Redesigning a minibinder for a thioesterase hotdog domain

The target is the acyl-ACP thioesterase N-terminal hotdog domain-containing protein from Microthrixaceae.

Target sequence: MPSFRVDRFDSLRRVQDAPLGQSDRPTVTLRVPPAGCEPDRRARLDTIVRLCDVALWDLDVPMEPAPGAVWVVRRTVLEVQRWPVAAETLSVSTWASAAGRVWAERRIDLTGQCGAGVRLATLWASVDPISGRPTRLSGLPGVADPRRRVPIGLTHLEPPDGSTSHLWPIRRSDIDVLNHVNNSVIWTAWEDTECGAVASVGAGGRFETEYRSQLFHGPCELTRSPDGTQVWLGVPGERPAVSVRSV

Starting binder: MTDSEYYKLQRKKNRPHELKVYEEFKELGANVDMLQLFPSEEYFENYDEFNELLLKIDEEDDD

The predicted pose of the binder on its target:
Amino acid sequence: MPSFRVDRFDSLRRVQDAPLGQSDRPTVTLRVPPAGCEPDRRARLDTIVRLCDVALWDLDVPMEPAPGAVWVVRRTVLEVQRWPVAAETLSVSTWASAAGRVWAERRIDLTGQCGAGVRLATLWASVDPISGRPTRLSGLPGVADPRRRVPIGLTHLEPPDGSTSHLWPIRRSDIDVLNHVNNSVIWTAWEDTECGAVASVGAGGRFETEYRSQLFHGPCELTRSPDGTQVWLGVPGERPAVSVRSV
Amino acid sequence: MTDSEYYKLQRKKNRPHELKVYEEFKELGANVDMLQLFPSEEYFENYDEFNELLLKIDEEDDD
Repeated sequence: MPSFRVDRFDSLRRVQDAPLGQSDRPTVTLRVPPAGCEPDRRARLDTIVRLCDVALWDLDVPMEPAPGAVWVVRRTVLEVQRWPVAAETLSVSTWASAAGRVWAERRIDLTGQCGAGVRLATLWASVDPISGRPTRLSGLPGVADPRRRVPIGLTHLEPPDGSTSHLWPIRRSDIDVLNHVNNSVIWTAWEDTECGAVASVGAGGRFETEYRSQLFHGPCELTRSPDGTQVWLGVPGERPAVSVRSV
Repeated sequence: MTDSEYYKLQRKKNRPHELKVYEEFKELGANVDMLQLFPSEEYFENYDEFNELLLKIDEEDDD
């Protein structure tokens, strides 16, 4: 089969979003915890993602997959227009933004009293939890733009020649209630590299994670591309389980 | 055992726990629709084929 249709978000095809801060949607108010921030007060990306997760649970805006199916996470795109800072009060909203036959996109907008602006788009696939096969949605009520299409294929490259690897122990605190590494931990790994730790204050950034498999408490390697724009987590002998790139 | 063999065993072992937690949260009335599940072992071993299958199904009938 040709793979020419396997793409990430294509900016030439992106549907125009409403400006940040415009919303009739319910919001939750959160404060940026100092413990999740760099010494210069900027919130870490893993903190931002964990705050968004709290909002998802509090807002109770469900997306139901096919009957008997479950959602599996495939990709998150995170765009920072202005970094949240310690103690900033944030307003967070979420909605089901688009869906196809076997996938849905959830959006999250985050704004703050000190000027924070963050957008997330998370791509989910509907699957049979036993067979792992895609399962057609029977409909997804409340989708904001039923005609919106996004690329649904994952296109991770293997680490290129010149990449470096080192042991990056998974801690027990990285494990969540599902007994695997929480999705936020790839952002922790990203920020544990020199390039990730120096994200610019006041400058925008765009980051993309891809999730292929689980990580567990135990051995793990962090692999970094030579140009510092991509990080992979995994173990020798397999393709990387999760990666993040600056786009 | 190799790290890869360990991970393959953990993926198989863990799936029933993930589904049990999912059902327990539903019984508590918690919103579980967006629990962050990962693909099954079959998906990971056949990733390229799975990816192409998603694309094929999504394209088959737009009307």

Every structure and binding effect described here is computed, not measured.

1. Does Y7A improve binding, or is it a liability? Neither; it's predicted to be neutral. In the binder's first helix, Tyr7 lies against the target's Leu215, Phe216, Pro219 and Val235 and hydrogen-bonds to the backbone there. Alanine keeps only the Val235 contact, so the ring seems less important than it looks. The starting design remains the template, the best design so far, on which each round builds.

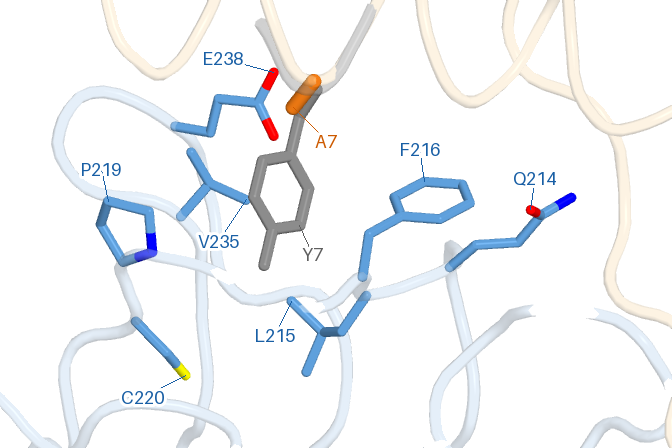
Y7A beside target Leu215, Phe216, Pro219 and Val235, with the old side chain gray, the new one orange and target residues blue. In every panel, a dashed line is a polar contact in that particular model; a bond that most other predictions lack is treated as absent in the text.

2. Is the Q36E variant a stronger binder than the template, or a weaker one? Neither; it's expected to bind equivalently. In the binder's loop, glutamate keeps glutamine's contacts with target Trp124, His180 and Asn183. Its negative charge sits near target Asp53, with no evident net cost.

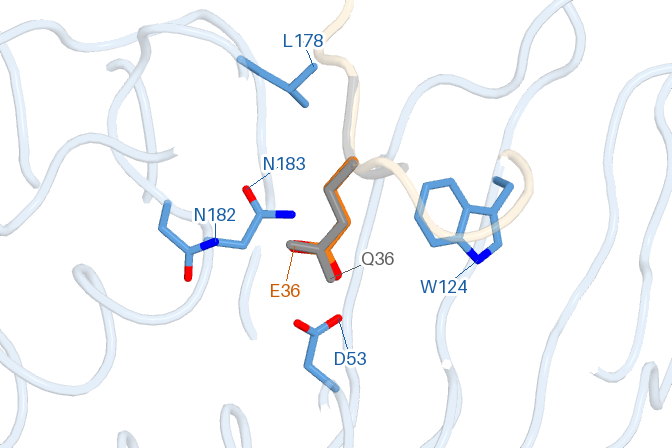
Q36E among target Asp53, Trp124 and Asn183.

3. Should V21L+E59L be considered a gain-of-binding variant? No, the computed effect is neutral. Leu21 meets the same target residues as valine, Val177 and Leu178. In the binder's third helix, Glu59 has no lasting partner, and leucine only grazes target Arg101. The added hydrophobic surface apparently finds little to cover.

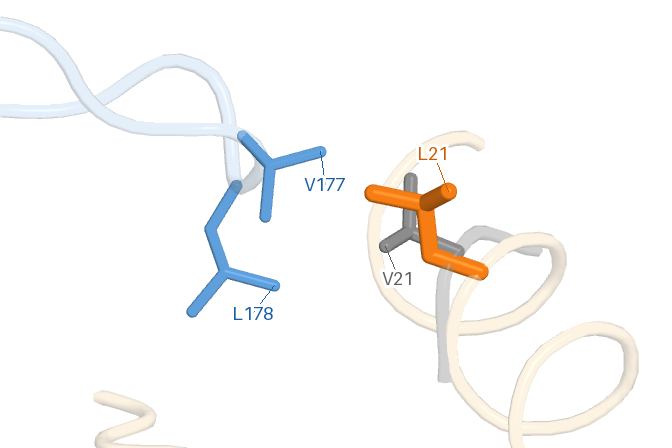
V21L next to target Val177 and Leu178.

4. Is F38Y harmful or helpful? Helpful, the prediction says. Phe38, in the binder's loop, nestles among target His180, Tyr211, Ser213 and Gln214. Tyrosine keeps these neighbors and adds Val73 and Arg212. Its hydroxyl shows no hydrogen bond, so a fuller fit in this partly polar site may explain the gain. F38Y joins the template.

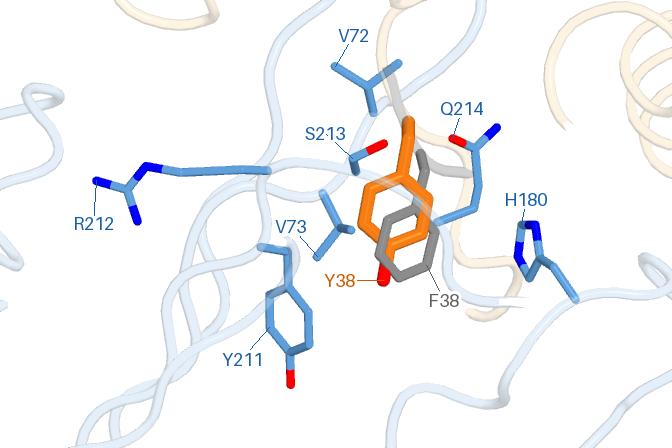
F38Y with target Val73, His180 and Tyr211 through Gln214.

5. Does R11E+R15E improve binding, or is it a liability? It's a predicted liability. Binder Arg11 forms a salt bridge with target Glu238 and a hydrogen bond with Ser213; glutamate loses both while staying against Phe216. Position 15 only brushes target Pro129 either way. Charge reversal near Glu238 is the likelier cause, though neither substitution is tested alone.

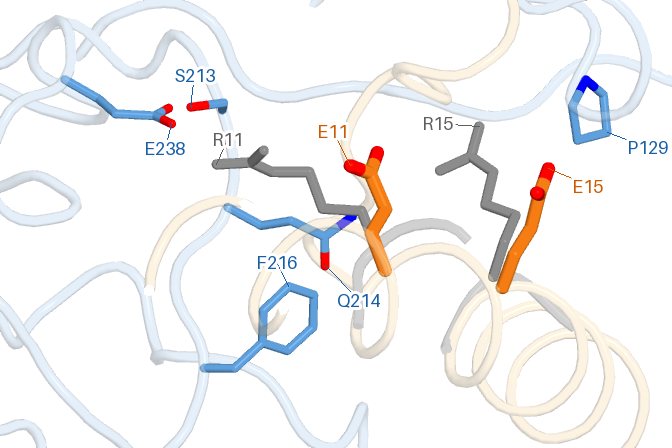
R11E+R15E with target Pro129, Ser213, Phe216 and Glu238.

6. Which better describes the N51E variant: stronger than the template, or weaker? Neither; its modelled binding is equivalent. In the third helix, a hydrogen bond to target Arg74 becomes a salt bridge, and the bond to the target's Leu154 backbone survives. The cost of drawing a charge out of water may offset the attraction.

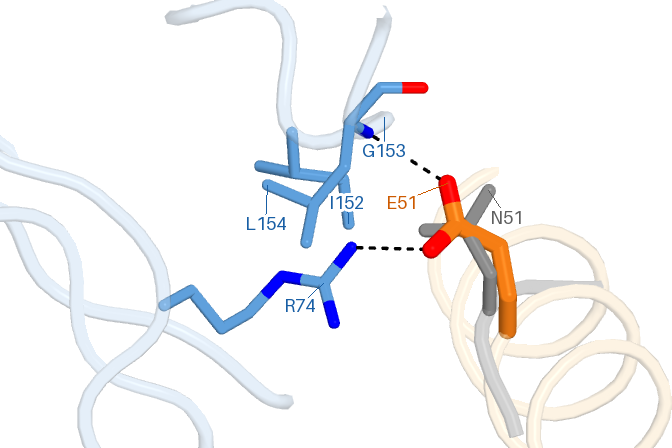
N51E near target Arg74 and Leu154.

7. Should D62E count as a gain-of-binding substitution? No, predicted binding is about the same. Near the binder's C-terminus, the longer acid trades a salt bridge with target Arg101 for one with Arg149, plausibly an even exchange.

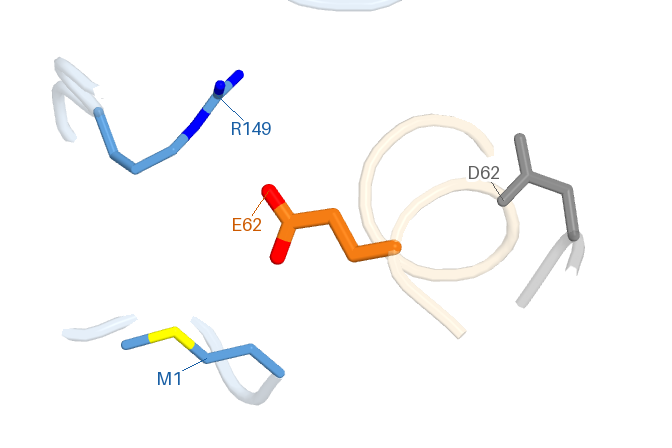
D62E near target Met1 and Arg149, with the old binder laid onto the new pose.

8. Is F44Q+E59K harmful or helpful? Helpful, according to the prediction. In the template's second helix, Phe44 only skims target Gly132. Glutamine instead settles against Ser213 and Gln214, hydrogen-bonding to both the backbone and side chain of the latter. Position 59 has no stable contact before or after. That points to Gln44, although the charge change could also contribute. Both substitutions enter the template.

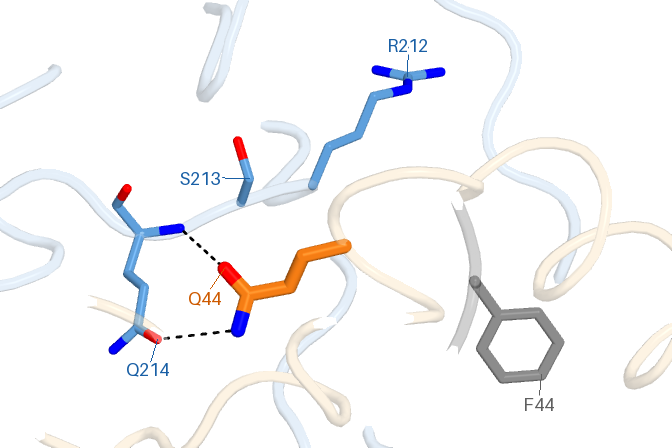
F44Q beside target Arg212, Ser213 and Gln214, with the old binder laid onto the new pose.

9. Does F50M improve binding, or is it a liability? It's a large predicted liability. Phe50, in the third helix, covers a hydrophobic patch formed by target Val72, Val127 and Pro134. Methionine leaves that patch for Arg133, and contacts shift as far away as the binder's first helix. A broad, rigid ring probably seats the binder in a way a flexible chain cannot.

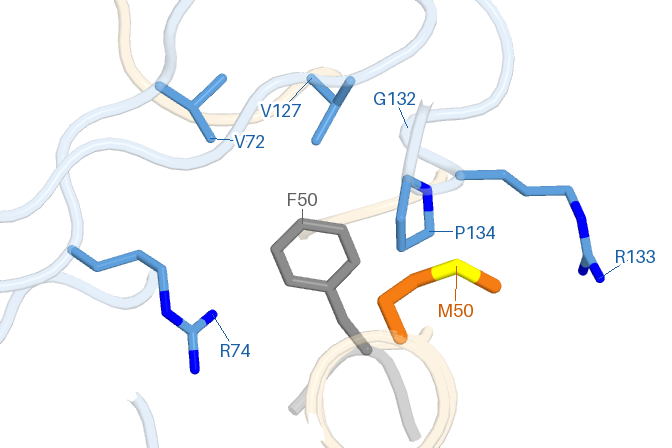
F50M with target Val72, Val127, Arg133 and Pro134.

10. Is R11F+L37I+Q44M+L55R a stronger binder than the template, or a weaker one? A far weaker one, as modelled. Phe11 gives up the salt bridge to target Glu238, and Met44 the hydrogen bonds to target Gln214. Ile37 loses leucine's contact with target Leu178 and its backbone pairing with Val73, while Arg55 keeps target Ile152 but loses Gly153. Shedding so much polar bonding probably hurts, but the blame cannot be divided.

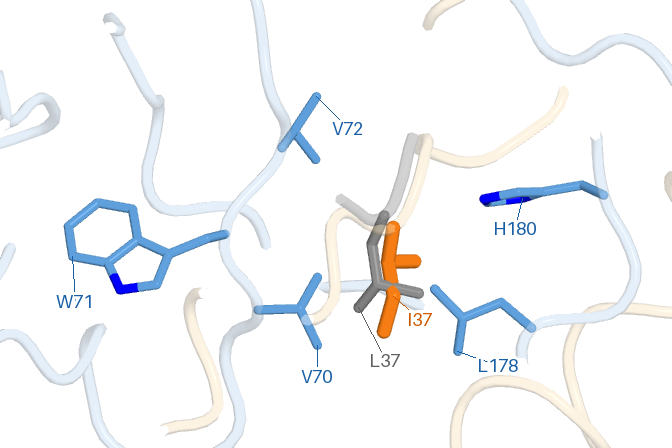
L37I among target Val70, Trp71, Val72 and Leu178.

11. Should D3A+S4R be considered a gain-of-binding variant? No, it's computed to be neutral. Ala3 touches target Pro219 as aspartate does. Arg4 replaces serine's hydrogen bond to target Glu238 with a salt bridge, but binder Arg11 loses its own bridge to that residue. The two arginines may compete for one partner.

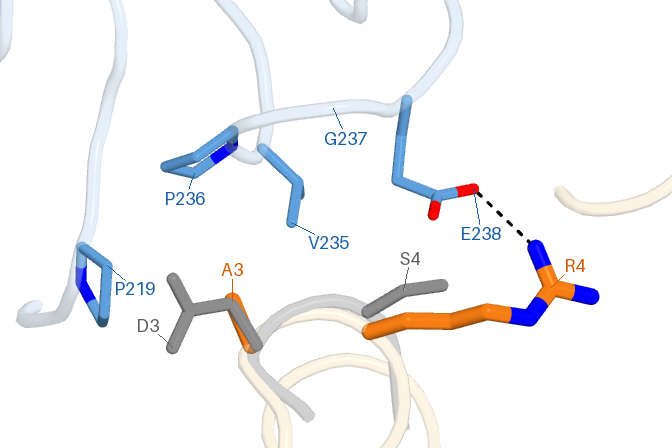
D3A+S4R near target Pro219 and Glu238.

12. Is L37F harmful or helpful? Neither, going by the prediction. Phe37 keeps the contact with target Val70, trades Leu178 for Val72, and extends the loop's backbone pairing from target Val73 to include Trp71. The gains and losses may balance, and the template is unchanged.

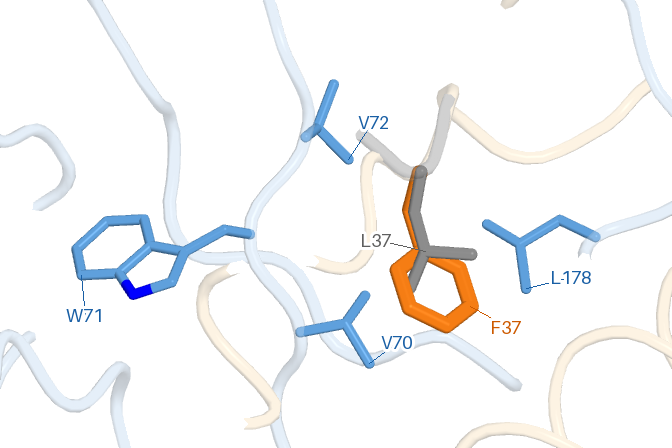
L37F with target Val70, Trp71, Val72 and Leu178.

13. Does Q10K+M34L+L37F+N51E improve binding, or is it a liability? It improves predicted binding. Lys10 rests on target Phe216 as glutamine does, and Leu34 adds target Leu56 to methionine's contact with Trp57. Phe37 again bonds to the target's Trp71 backbone, and Glu51 bridges to Arg74. Since L37F and N51E are each neutral alone in earlier rounds, the gain may reflect Leu34's extra hydrophobic contact or several small effects together. All four substitutions carry forward.

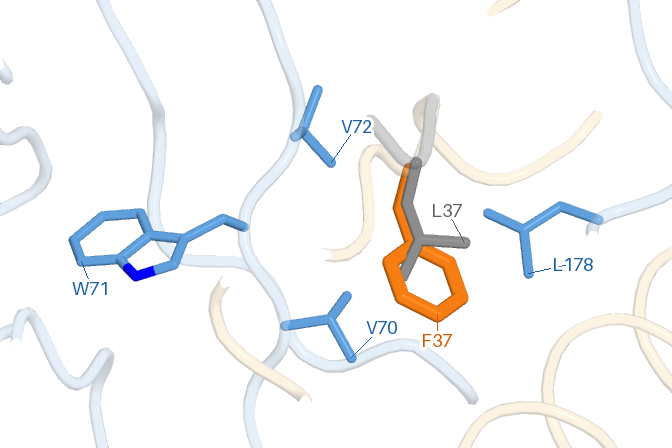
L37F in the combined variant, beside target Val70, Trp71, Val72 and Leu178.

14. Which better describes the I57V variant: stronger than the template, or weaker? Neither; it's expected to bind about equally. The smaller side chain in the third helix keeps target Val102 and Arg136 but no longer reaches Arg101 or Pro134, suggesting that isoleucine's extra reach adds little.

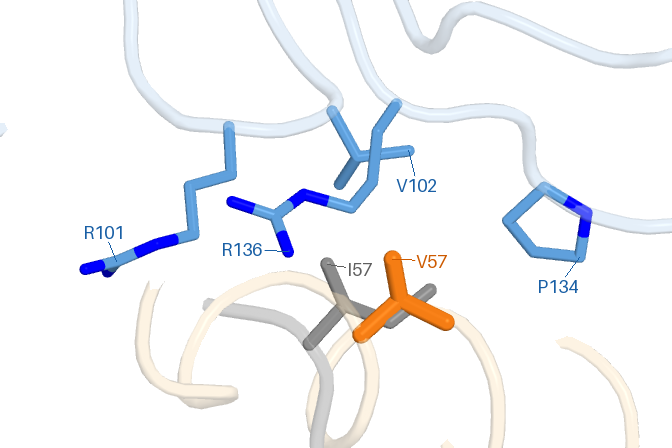
I57V among target Arg101, Val102, Pro134 and Arg136.

15. Should Y7M+Q44H+D58Y+D61Y be considered a gain-of-binding variant? No, it's predicted to lose binding. Met7 drops tyrosine's hydrogen bonds to the target backbone, and His44 leaves target Gln214 for Arg212. Tyr58 and Tyr61 make new contacts but forfeit the aspartates' salt bridges to target Arg149 and Arg101. Because position 7 tolerates alanine, the other substitutions are the likelier causes, though none is isolated.

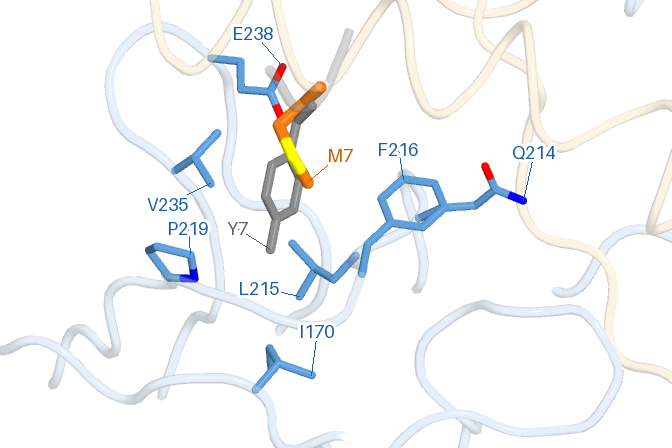
Y7M beside target Leu215, Phe216, Pro219 and Val235.

The best design comes from round 13. It carries Q10K+M34L+L37F+F38Y+F44Q+N51E+E59K and is predicted to bind far better than the starting design, with a confidently modelled interface.

Final binder: MTDSEYYKLKRKKNRPHELKVYEEFKELGANVDLLQFYPSEEYQENYDEFEELLLKIDKEDDD

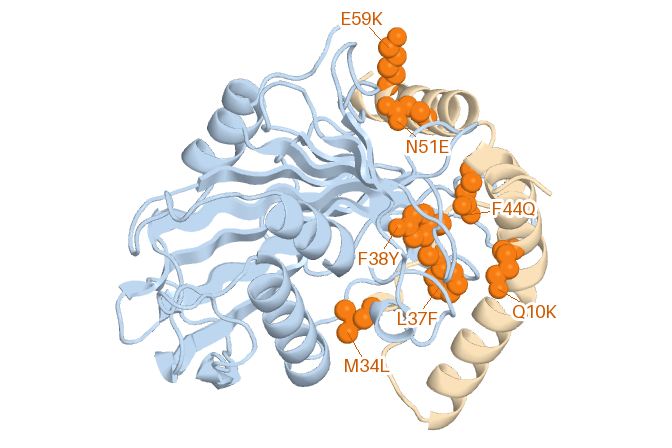
The final complex, with the target pale blue, the binder pale orange and side chains that differ from the start as orange spheres.

What does this target want from a binder? The predictions favor phenylalanine at binder position 50, over target Val127 and Pro134, and tyrosine at 38, against target His180 and Tyr211 through Gln214. Single substitutions support both choices. Combined substitutions more tentatively favor glutamine at 44 to hydrogen-bond with target Gln214, leucine at 34 against target Leu56 and Trp57, and leucine or phenylalanine at 37, with its backbone paired to target Val73. They also favor matched charges: arginine at 11 for target Glu238, and aspartates at 58 and 61 for target Arg149 and Arg101.

The predictions argue against methionine at 50 and against combinations that strip away those salt bridges and hydrogen bonds. Binder positions 3, 4, 7, 21, 36, 57 and 62 appear more forgiving, each accepting a substitution with little change in predicted binding.